The starting design is a 118-residue nanobody that lies across the beta strands of ribosomal protein bL17 from Thioalkalivibrio sulfidiphilus, touching this target with all three CDR loops and part of its framework.

Target sequence: MRHRNSGRQLSRNSAHRKATLQNMTASLFRHEVIKTTLPKAKELRRVAEPLITLAKVDNVHKRRVAFARLRDKEMVGKLFQELGPRYQTRPGGYMRILKCGNRPGDNAPMAFVELVDRPELTEEAPAVESAKEE

Starting nanobody: QWQLVESGGGLVQAGGSLRLSCTASGFKSRITTNGWYRQTAGNEREWVAFIGYNGLTLYADSVKGRFTISRDNAKNTVYLQMNSLKPEDTAVYYCAAYTRSGDDEEHWGQGTPVTVSS

A model of the two together, with the target as the first chain:
Amino acid sequence: MRHRNSGRQLSRNSAHRKATLQNMTASLFRHEVIKTTLPKAKELRRVAEPLITLAKVDNVHKRRVAFARLRDKEMVGKLFQELGPRYQTRPGGYMRILKCGNRPGDNAPMAFVELVDRPELTEEAPAVESAKEE
Amino acid sequence: QWQLVESGGGLVQAGGSLRLSCTASGFKSRITTNGWYRQTAGNEREWVAFIGYNGLTLYADSVKGRFTISRDNAKNTVYLQMNSLKPEDTAVYYCAAYTRSGDDEEHWGQGTPVTVSS
């Protein structure tokens, strides 16, 4: 049995945490690089890497499972069309977490999170905006 | 044998500018991500900026708007343009490289000292 003695407040905090992780996962798939706190980066890995593994096989059922977890239709498309195929031969470890020291003020440990094993890109597009901090 | 060679450090007055360069050679795996860190005596190395494989740039809050990281893939060189320098920017600046293989080894230059006088 889980320790849910506090009732509604713990459930609400869990729902907010889940929504934050969904948004961060979508942001990671969109930008392939984000900045967040080190604890959130570790949690992000636990959510994002299974989704990439799921996307190695593209069918309607797996897309529905991914949508239920991501709630972002565009990023489900990218996940199955680009990320799953990209990592087809890699058994896991699709993300790199790079420690960026502590944030001034609150001293929160920060991390840069990126997808690894990229195909070569000849990017001519303008630089994308800074990764969102959560 | 791989090398990362930093250059461009020196002494500058507050409000001035410097451009650091870091040229990579001898890497067996393609570099996908470059970064700059800095360190003052007795402290941990502090992250300054990253440039990712897709050109996305990220900056520490203390340098946003003043520093710009860029990369010339043809020359295997990453740059840090530092404007509006402050005395607290005084540090040894280290170039970092991360390869496509993803995780095994952090690759660091020897560092280039930057001193900003008040």
């Amino acid at each position: 049995m889980r320790h849910r003695n506090s009732g509604r407040q713990l459930s609400r905090n869990s729902a907010h945490r889940k929504a934050t992780l969904q948004n961060m996962t979508a942001s990671l798939f969109r930008h392939e690089v984000i900045k967040t706190t080190l604890p959130k980066a570790k949690e992000l890995r636990r959510v994002a890497e299974p989704l990439i593994t799921l996307a190695k096989v593209d069918n309607v059922h797996k897309r529905r499972v991914a949508f239920a977890r991501l709630r972002d239709k565009e990023m489900v498309g990218k996940l199955f069309q680009e990320l799953g195929p990209r990592y087809q031969t890699r058994p896991g470890g699709y993300m790199r977490i790079l420690k960026c020291g502590n944030r001034p003020g609150d001293n929160a440990p920060m991390a840069f999170v990126e997808l690894v094993d990229r195909p070569e890109l000849t990017e001519e597009a303008p630089a994308v905006e800074s990764a969102k901090e959560e | 044998q791989w090398q990362l060679v930093e250059s461009g450090g020196g002494l500058v007055q507050a409000g001035g500018s410097l451009r650091l360069s870091c040229t990579a050679s001898g890497f067996k795996s393609r570099i996908t991500t470059n970064g700059w860190y800095r360190q003052t005596a007795g402290n941990e190395r502090e992250w300054v900026a990253f440039i990712g494989y897709n050109g996305l740039t990220l900056y520490a809050d203390s340098v946003k708007g003043r520093f710009t990281i860029s990369r010339d893939n043809a020359k295997n060189t990453v740059y840090l343009q530092m404007n509006s320098l402050k005395p607290e920017d005084t540090a040894v600046y280290y170039c970092a490289a991360y390869t496509r293989s993803g995780d095994d080894e952090e690759h660091w230059g020897q560092g280039t000292p930057v001193t900003v006088s008040s």

The binder's F50, L56, L58 and Y98 cover a hydrophobic patch formed by the target's V33, L98 and F112, while CDR3 reaches the target's R90, R96 and D117. Numbering runs sequentially along each chain, without an antibody scheme. Every structure and outcome here is a computed prediction that no experiment has checked.

Problem: In CDR2, Y53 hydrogen-bonds to target E32 and rests against target R118. Would Y to L at position 53 tighten or loosen the grip?

Solution: Neither, the model predicts, so the starting design remains the current lead. Leucine finds no lasting partner, but the pose shifts and brings the binder's S25 and F27 against the target's tail, which may compensate.

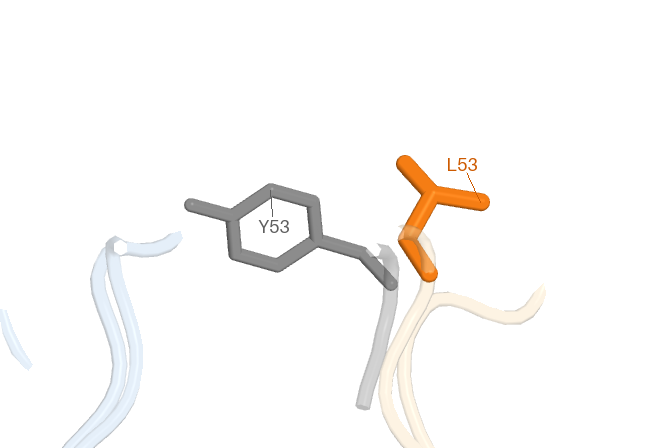
Y to L at position 53, with the old side chain gray and the new one orange; target residues, blue in close-ups, are too distant to appear here. Dashes in these pictures mark polar contacts in a single prediction; the description keeps to bonds found in a majority of the models.

Problem: CDR2's L56 sits against target V33. Is L to R at position 56 likely to gain or lose affinity?

Solution: Likely neither; predicted affinity holds, and the lead stays. Arginine still touches V33, presumably because its hydrocarbon stem can stand in for leucine.

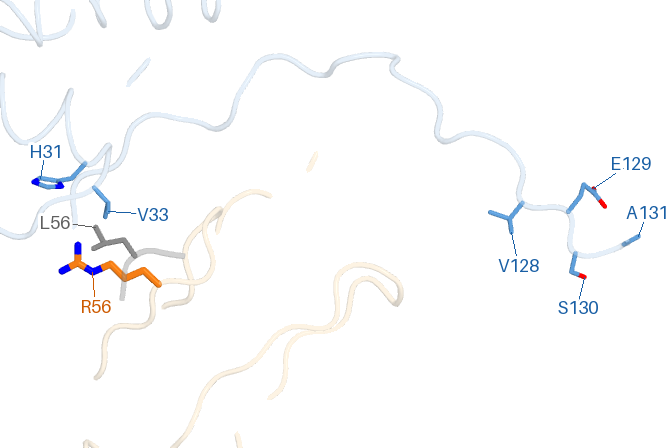
L to R at position 56, near target H31, V33 and S130.

Problem: The binder's F50 covers target L98 and F112, while its R100 forms a salt bridge with target D117. How do F to V at position 50 and R to Y at position 100 affect recognition?

Solution: Predicted recognition suffers badly, and the variant is dropped. The model cannot place the binder reliably, leaving no contacts to interpret. Losing the aromatic ring, the positive charge or both could be responsible.

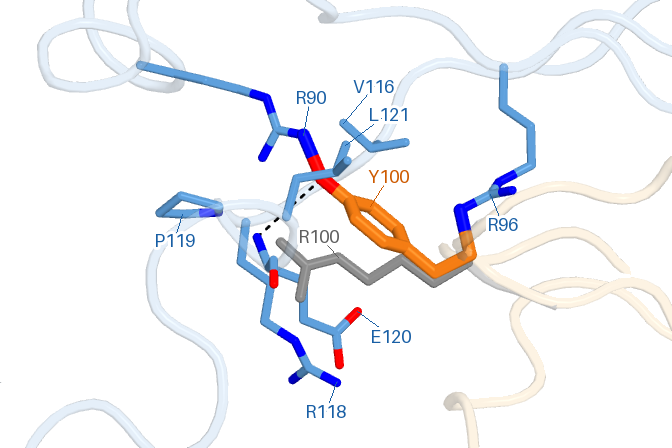
R to Y at position 100, near target R90, R96 and R118.

Problem: CDR2's G52 has no stable contact, and CDR3's D103 only grazes target R96. Should G to F at position 52 and D to S at position 103 go into affinity maturation?

Solution: Yes; predicted binding improves greatly, making this variant the current lead. F52 nestles against target V33, L98 and E114, and the backbone of S103 hydrogen-bonds to R96. In the shifted pose, the binder's D104 also bonds to the backbone of target I97. Filling a hydrophobic gap and seating CDR3 better are both plausible causes.

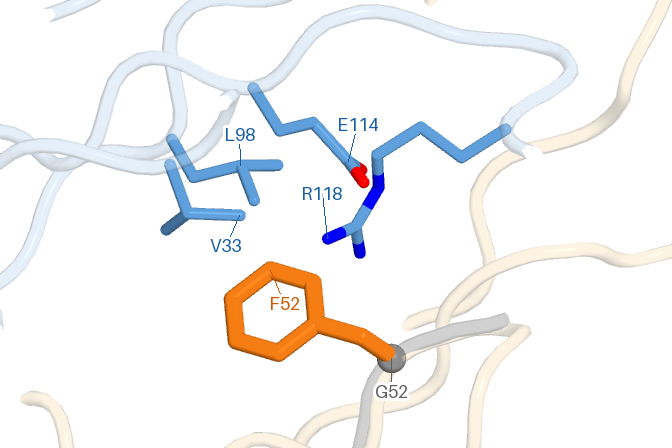
G to F at position 52, with target V33, L98, E114 and R118.

Problem: The binder's L58 touches target F112, and its Y98 lies on target R96 and L98. With L to E at position 58 and Y to W at position 98, does it hold on as well as before?

Solution: Yes, and even better in the model, so both replacements join the lead. Each keeps its partners, while the binder's T33 regains its packing against target E114. The broader tryptophan ring may cover the strand more fully, though neither replacement is tested alone.

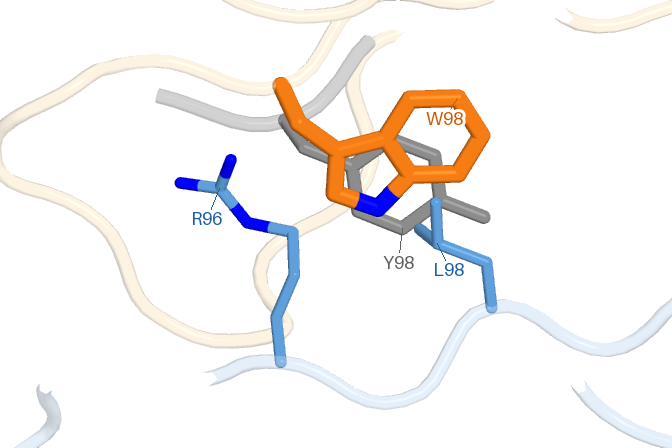
Y to W at position 98, beside target R96 and L98.

Problem: The binder's E58 leans on target F112, and the backbone of its S101 bonds to target R90. Would E to M at position 58 and S to E at position 101 tighten or loosen the grip?

Solution: Neither is expected, and the lead is unchanged. Both contacts survive, suggesting that they depend little on these particular side chains.

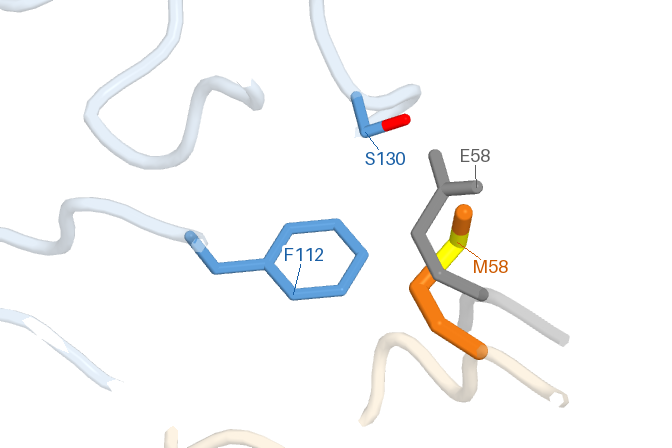
E to M at position 58, with target F112 and S130.

Problem: In CDR1, T32 hydrogen-bonds to target R96. Is T to A at position 32 likely to gain or lose affinity?

Solution: It is predicted to lose affinity, so threonine stays. Alanine merely brushes R96, and the missing hydroxyl group is the likely reason for the decline.

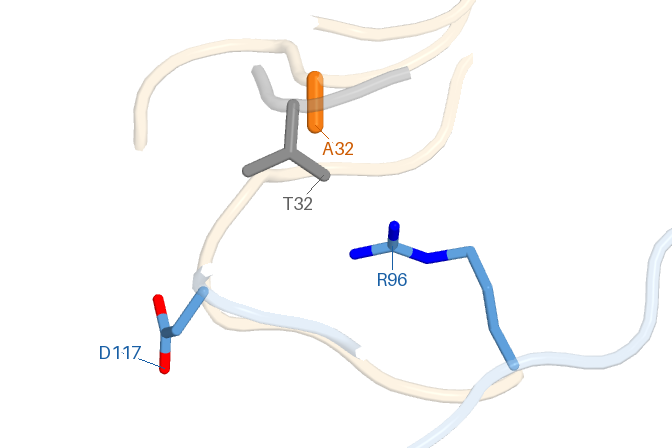
T to A at position 32, with target R96 and D117.

Problem: The binder's S103 hydrogen-bonds to target M95 and R96, while its D104 pairs with target R45 and bonds to target I97. What do S to E at position 103 and D to Y at position 104 mean for recognition?

Solution: Modelled recognition probably suffers, and neither is kept. E103 has no lasting contact. Y104 finds the backbone of target G93 and Y94, but that may not repay the lost salt bridge and hydrogen bonds.

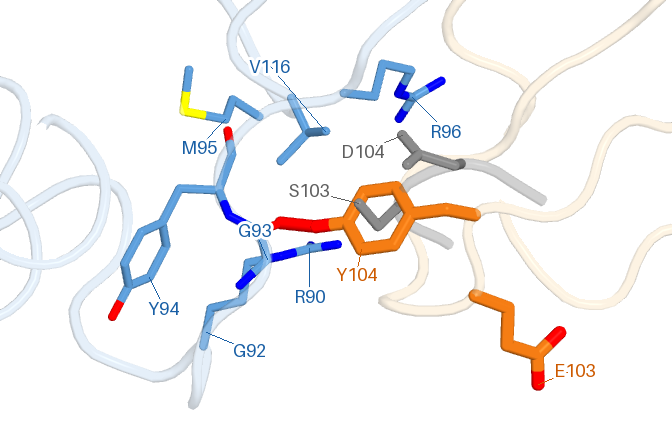
S to E at position 103 and D to Y at position 104, near target G93, Y94, M95 and R96.

Problem: The hydroxyl of the binder's S103 bonds to the backbone of target M95. Does a variant with S to Y at position 103 hold on as well?

Solution: Yes, about as well by prediction, leaving the lead in place. Tyrosine keeps serine's bonds and reaches target R45, E49 and G93. The pose shifts and contacts disappear elsewhere, perhaps cancelling the gain.

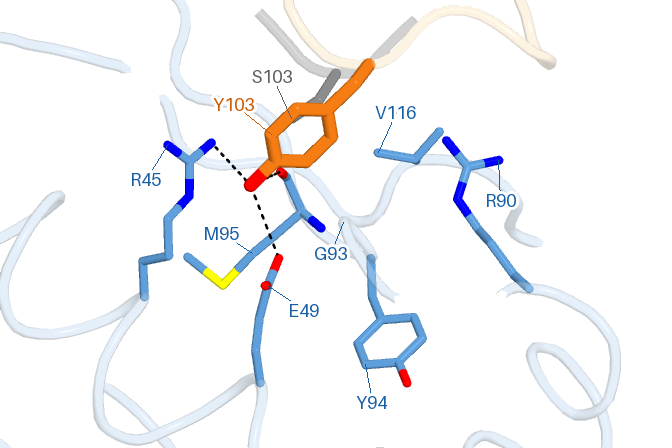
S to Y at position 103, with target R45, E49, G93 and M95.

Problem: The binder's F52 spans target V33, L98, F112 and E114, and its G102 backbone bonds to target R96. Should F to L at position 52 and G to Q at position 102 be carried forward?

Solution: No; they are predicted to undermine binding. Leucine reaches only V33, and glutamine just skims target R90 and R96. Thinner coverage of the patch, a less flexible CDR3 or both may explain it.

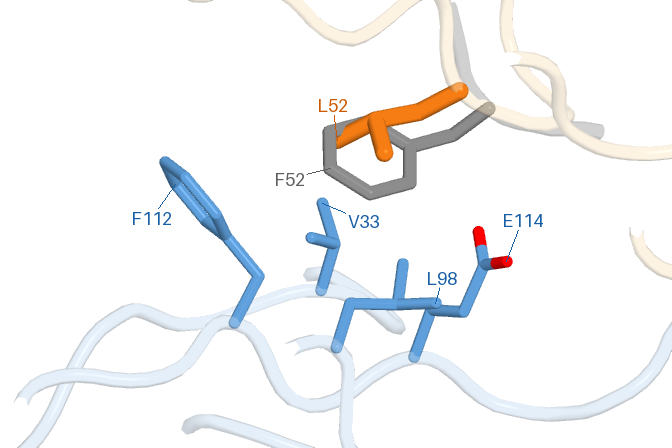
F to L at position 52, with target V33, L98, F112 and E114.

Problem: The binder's L56 still rests on target V33. After L to M at position 56, does it hold on as before?

Solution: Yes, the computed hold is much the same, and leucine stays. Methionine keeps the V33 contact, as arginine does, so this site seems to accept various long side chains.

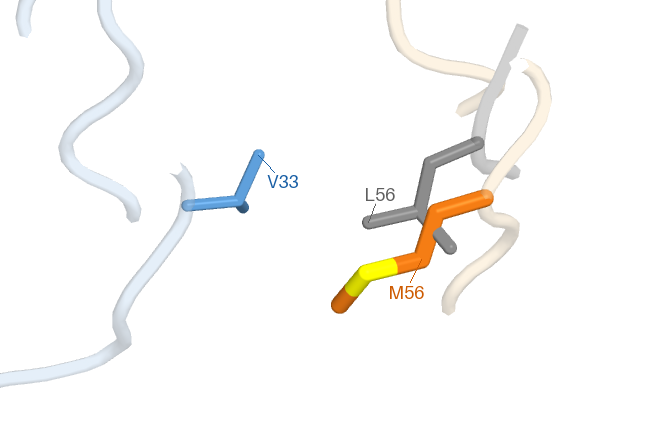
L to M at position 56, beside target V33.

Problem: The binder's E58 contacts target F112. Would E to F at position 58 tighten or loosen the grip?

Solution: Likely neither, according to the model, so the lead stands. The ring touches target V33 and S130 as well as F112. With methionine also tolerated, extra hydrophobic surface here apparently buys little.

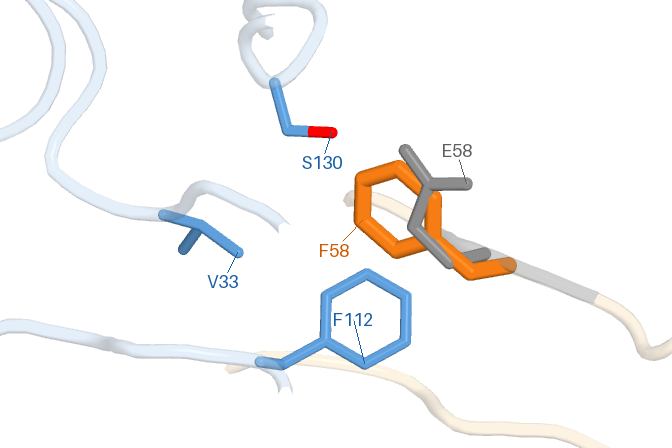
E to F at position 58, with target V33, F112 and S130.

Problem: The binder's R100 now bonds through its backbone to target R90, while its D104 engages target R45 and I97. How do R to Q at position 100 and D to V at position 104 affect recognition?

Solution: Recognition is predicted to suffer, and the pair is set aside. Q100 keeps the R90 bond and adds a backbone bond with target D117, but V104 loses touch. The missing salt bridge is a plausible cause, though the paired replacement and a shifted pose leave that open.

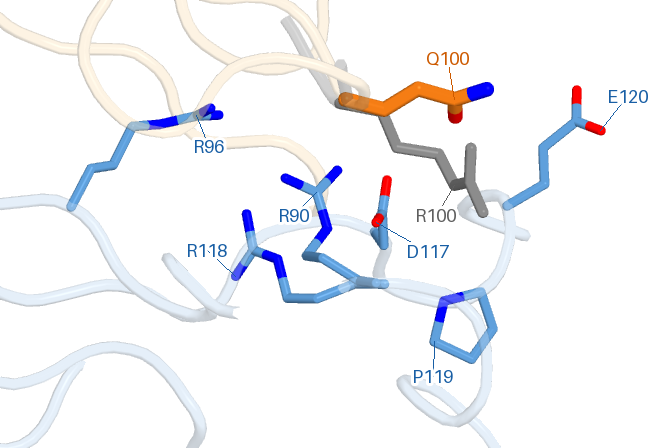
R to Q at position 100, near target R90, D117 and R118.

Problem: The binder's S103 bonds to target M95 through its side chain and to target R96 through its backbone. Should S to V at position 103 go into affinity maturation?

Solution: Yes; predicted binding rises slightly, and this becomes the current lead. Valine gives up the M95 bond, keeps the one to R96 and settles against target G93. Compact packing seems able to substitute for the hydroxyl.

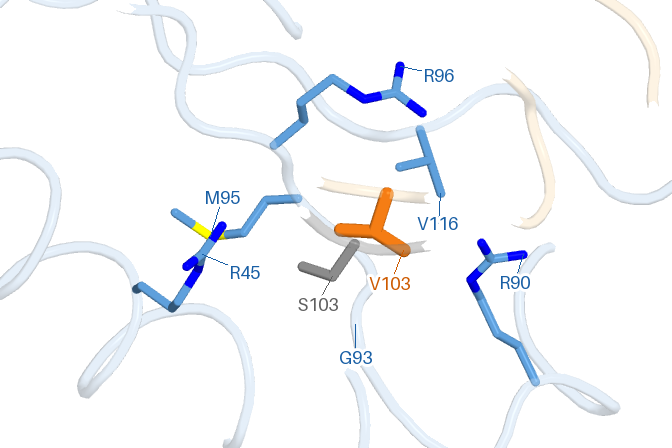
S to V at position 103, with target G93, M95 and R96.

Problem: The binder's T33 hydrogen-bonds to target E114, and its T99 backbone bonds to target R96. With T to D at position 33 and T to D at position 99, does it hold on as well?

Solution: No, it is expected to hold less well, so both threonines stay. D99 keeps the backbone bond. D33 gains a salt bridge with R96 but sits near the negative E114, where repulsion and the lost hydrogen bond may outweigh that gain.

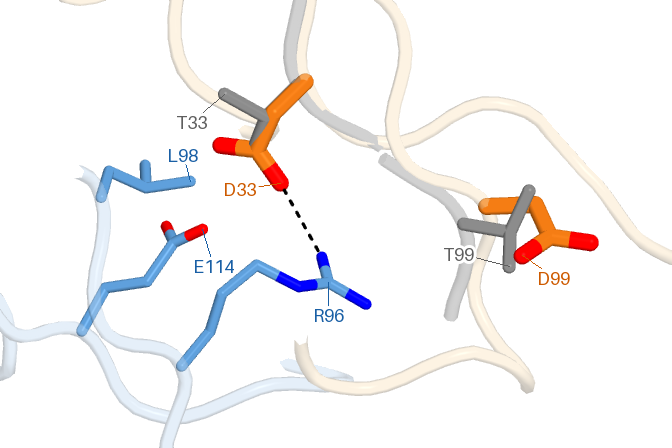
T to D at positions 33 and 99, with target R96, L98 and E114.

The best design overall carries F52, E58, W98 and V103, and is predicted to bind far better than the starting nanobody.

Final sequence: QWQLVESGGGLVQAGGSLRLSCTASGFKSRITTNGWYRQTAGNEREWVAFIFYNGLTEYADSVKGRFTISRDNAKNTVYLQMNSLKPEDTAVYYCAAWTRSGVDEEHWGQGTPVTVSS

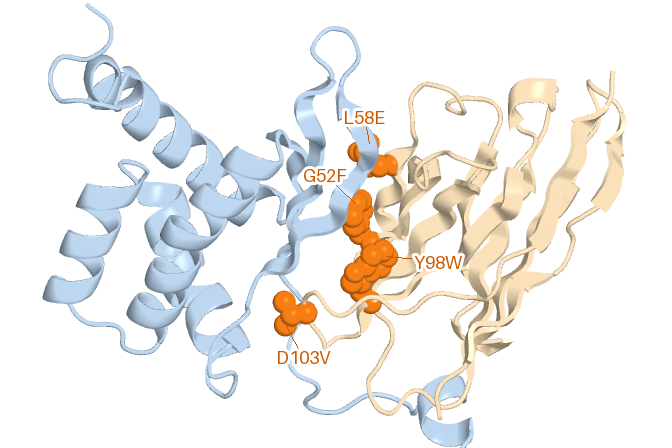
The final complex, with the target pale blue, the binder pale orange and side chains that differ from the start as orange spheres.

For this target, the predictions favor aromatic side chains at binder positions 50, 52 and 98, together covering target V33, L98 and F112. Around that core, they favor threonines at 32 and 33 to hydrogen-bond with target R96 and E114, and aspartate at 104 to pair with target R45. At binder position 103, the uncharged residues tried all keep a backbone bond to R96, with valine slightly ahead. Binder positions 53, 56 and 58 look more forgiving.

The predictions argue against removing the hydroxyl at binder position 32. Less certainly, since these replacements come in pairs, they also discourage shrinking the aromatic core, giving up the binder's R100 or D104, and placing an acid beside target E114.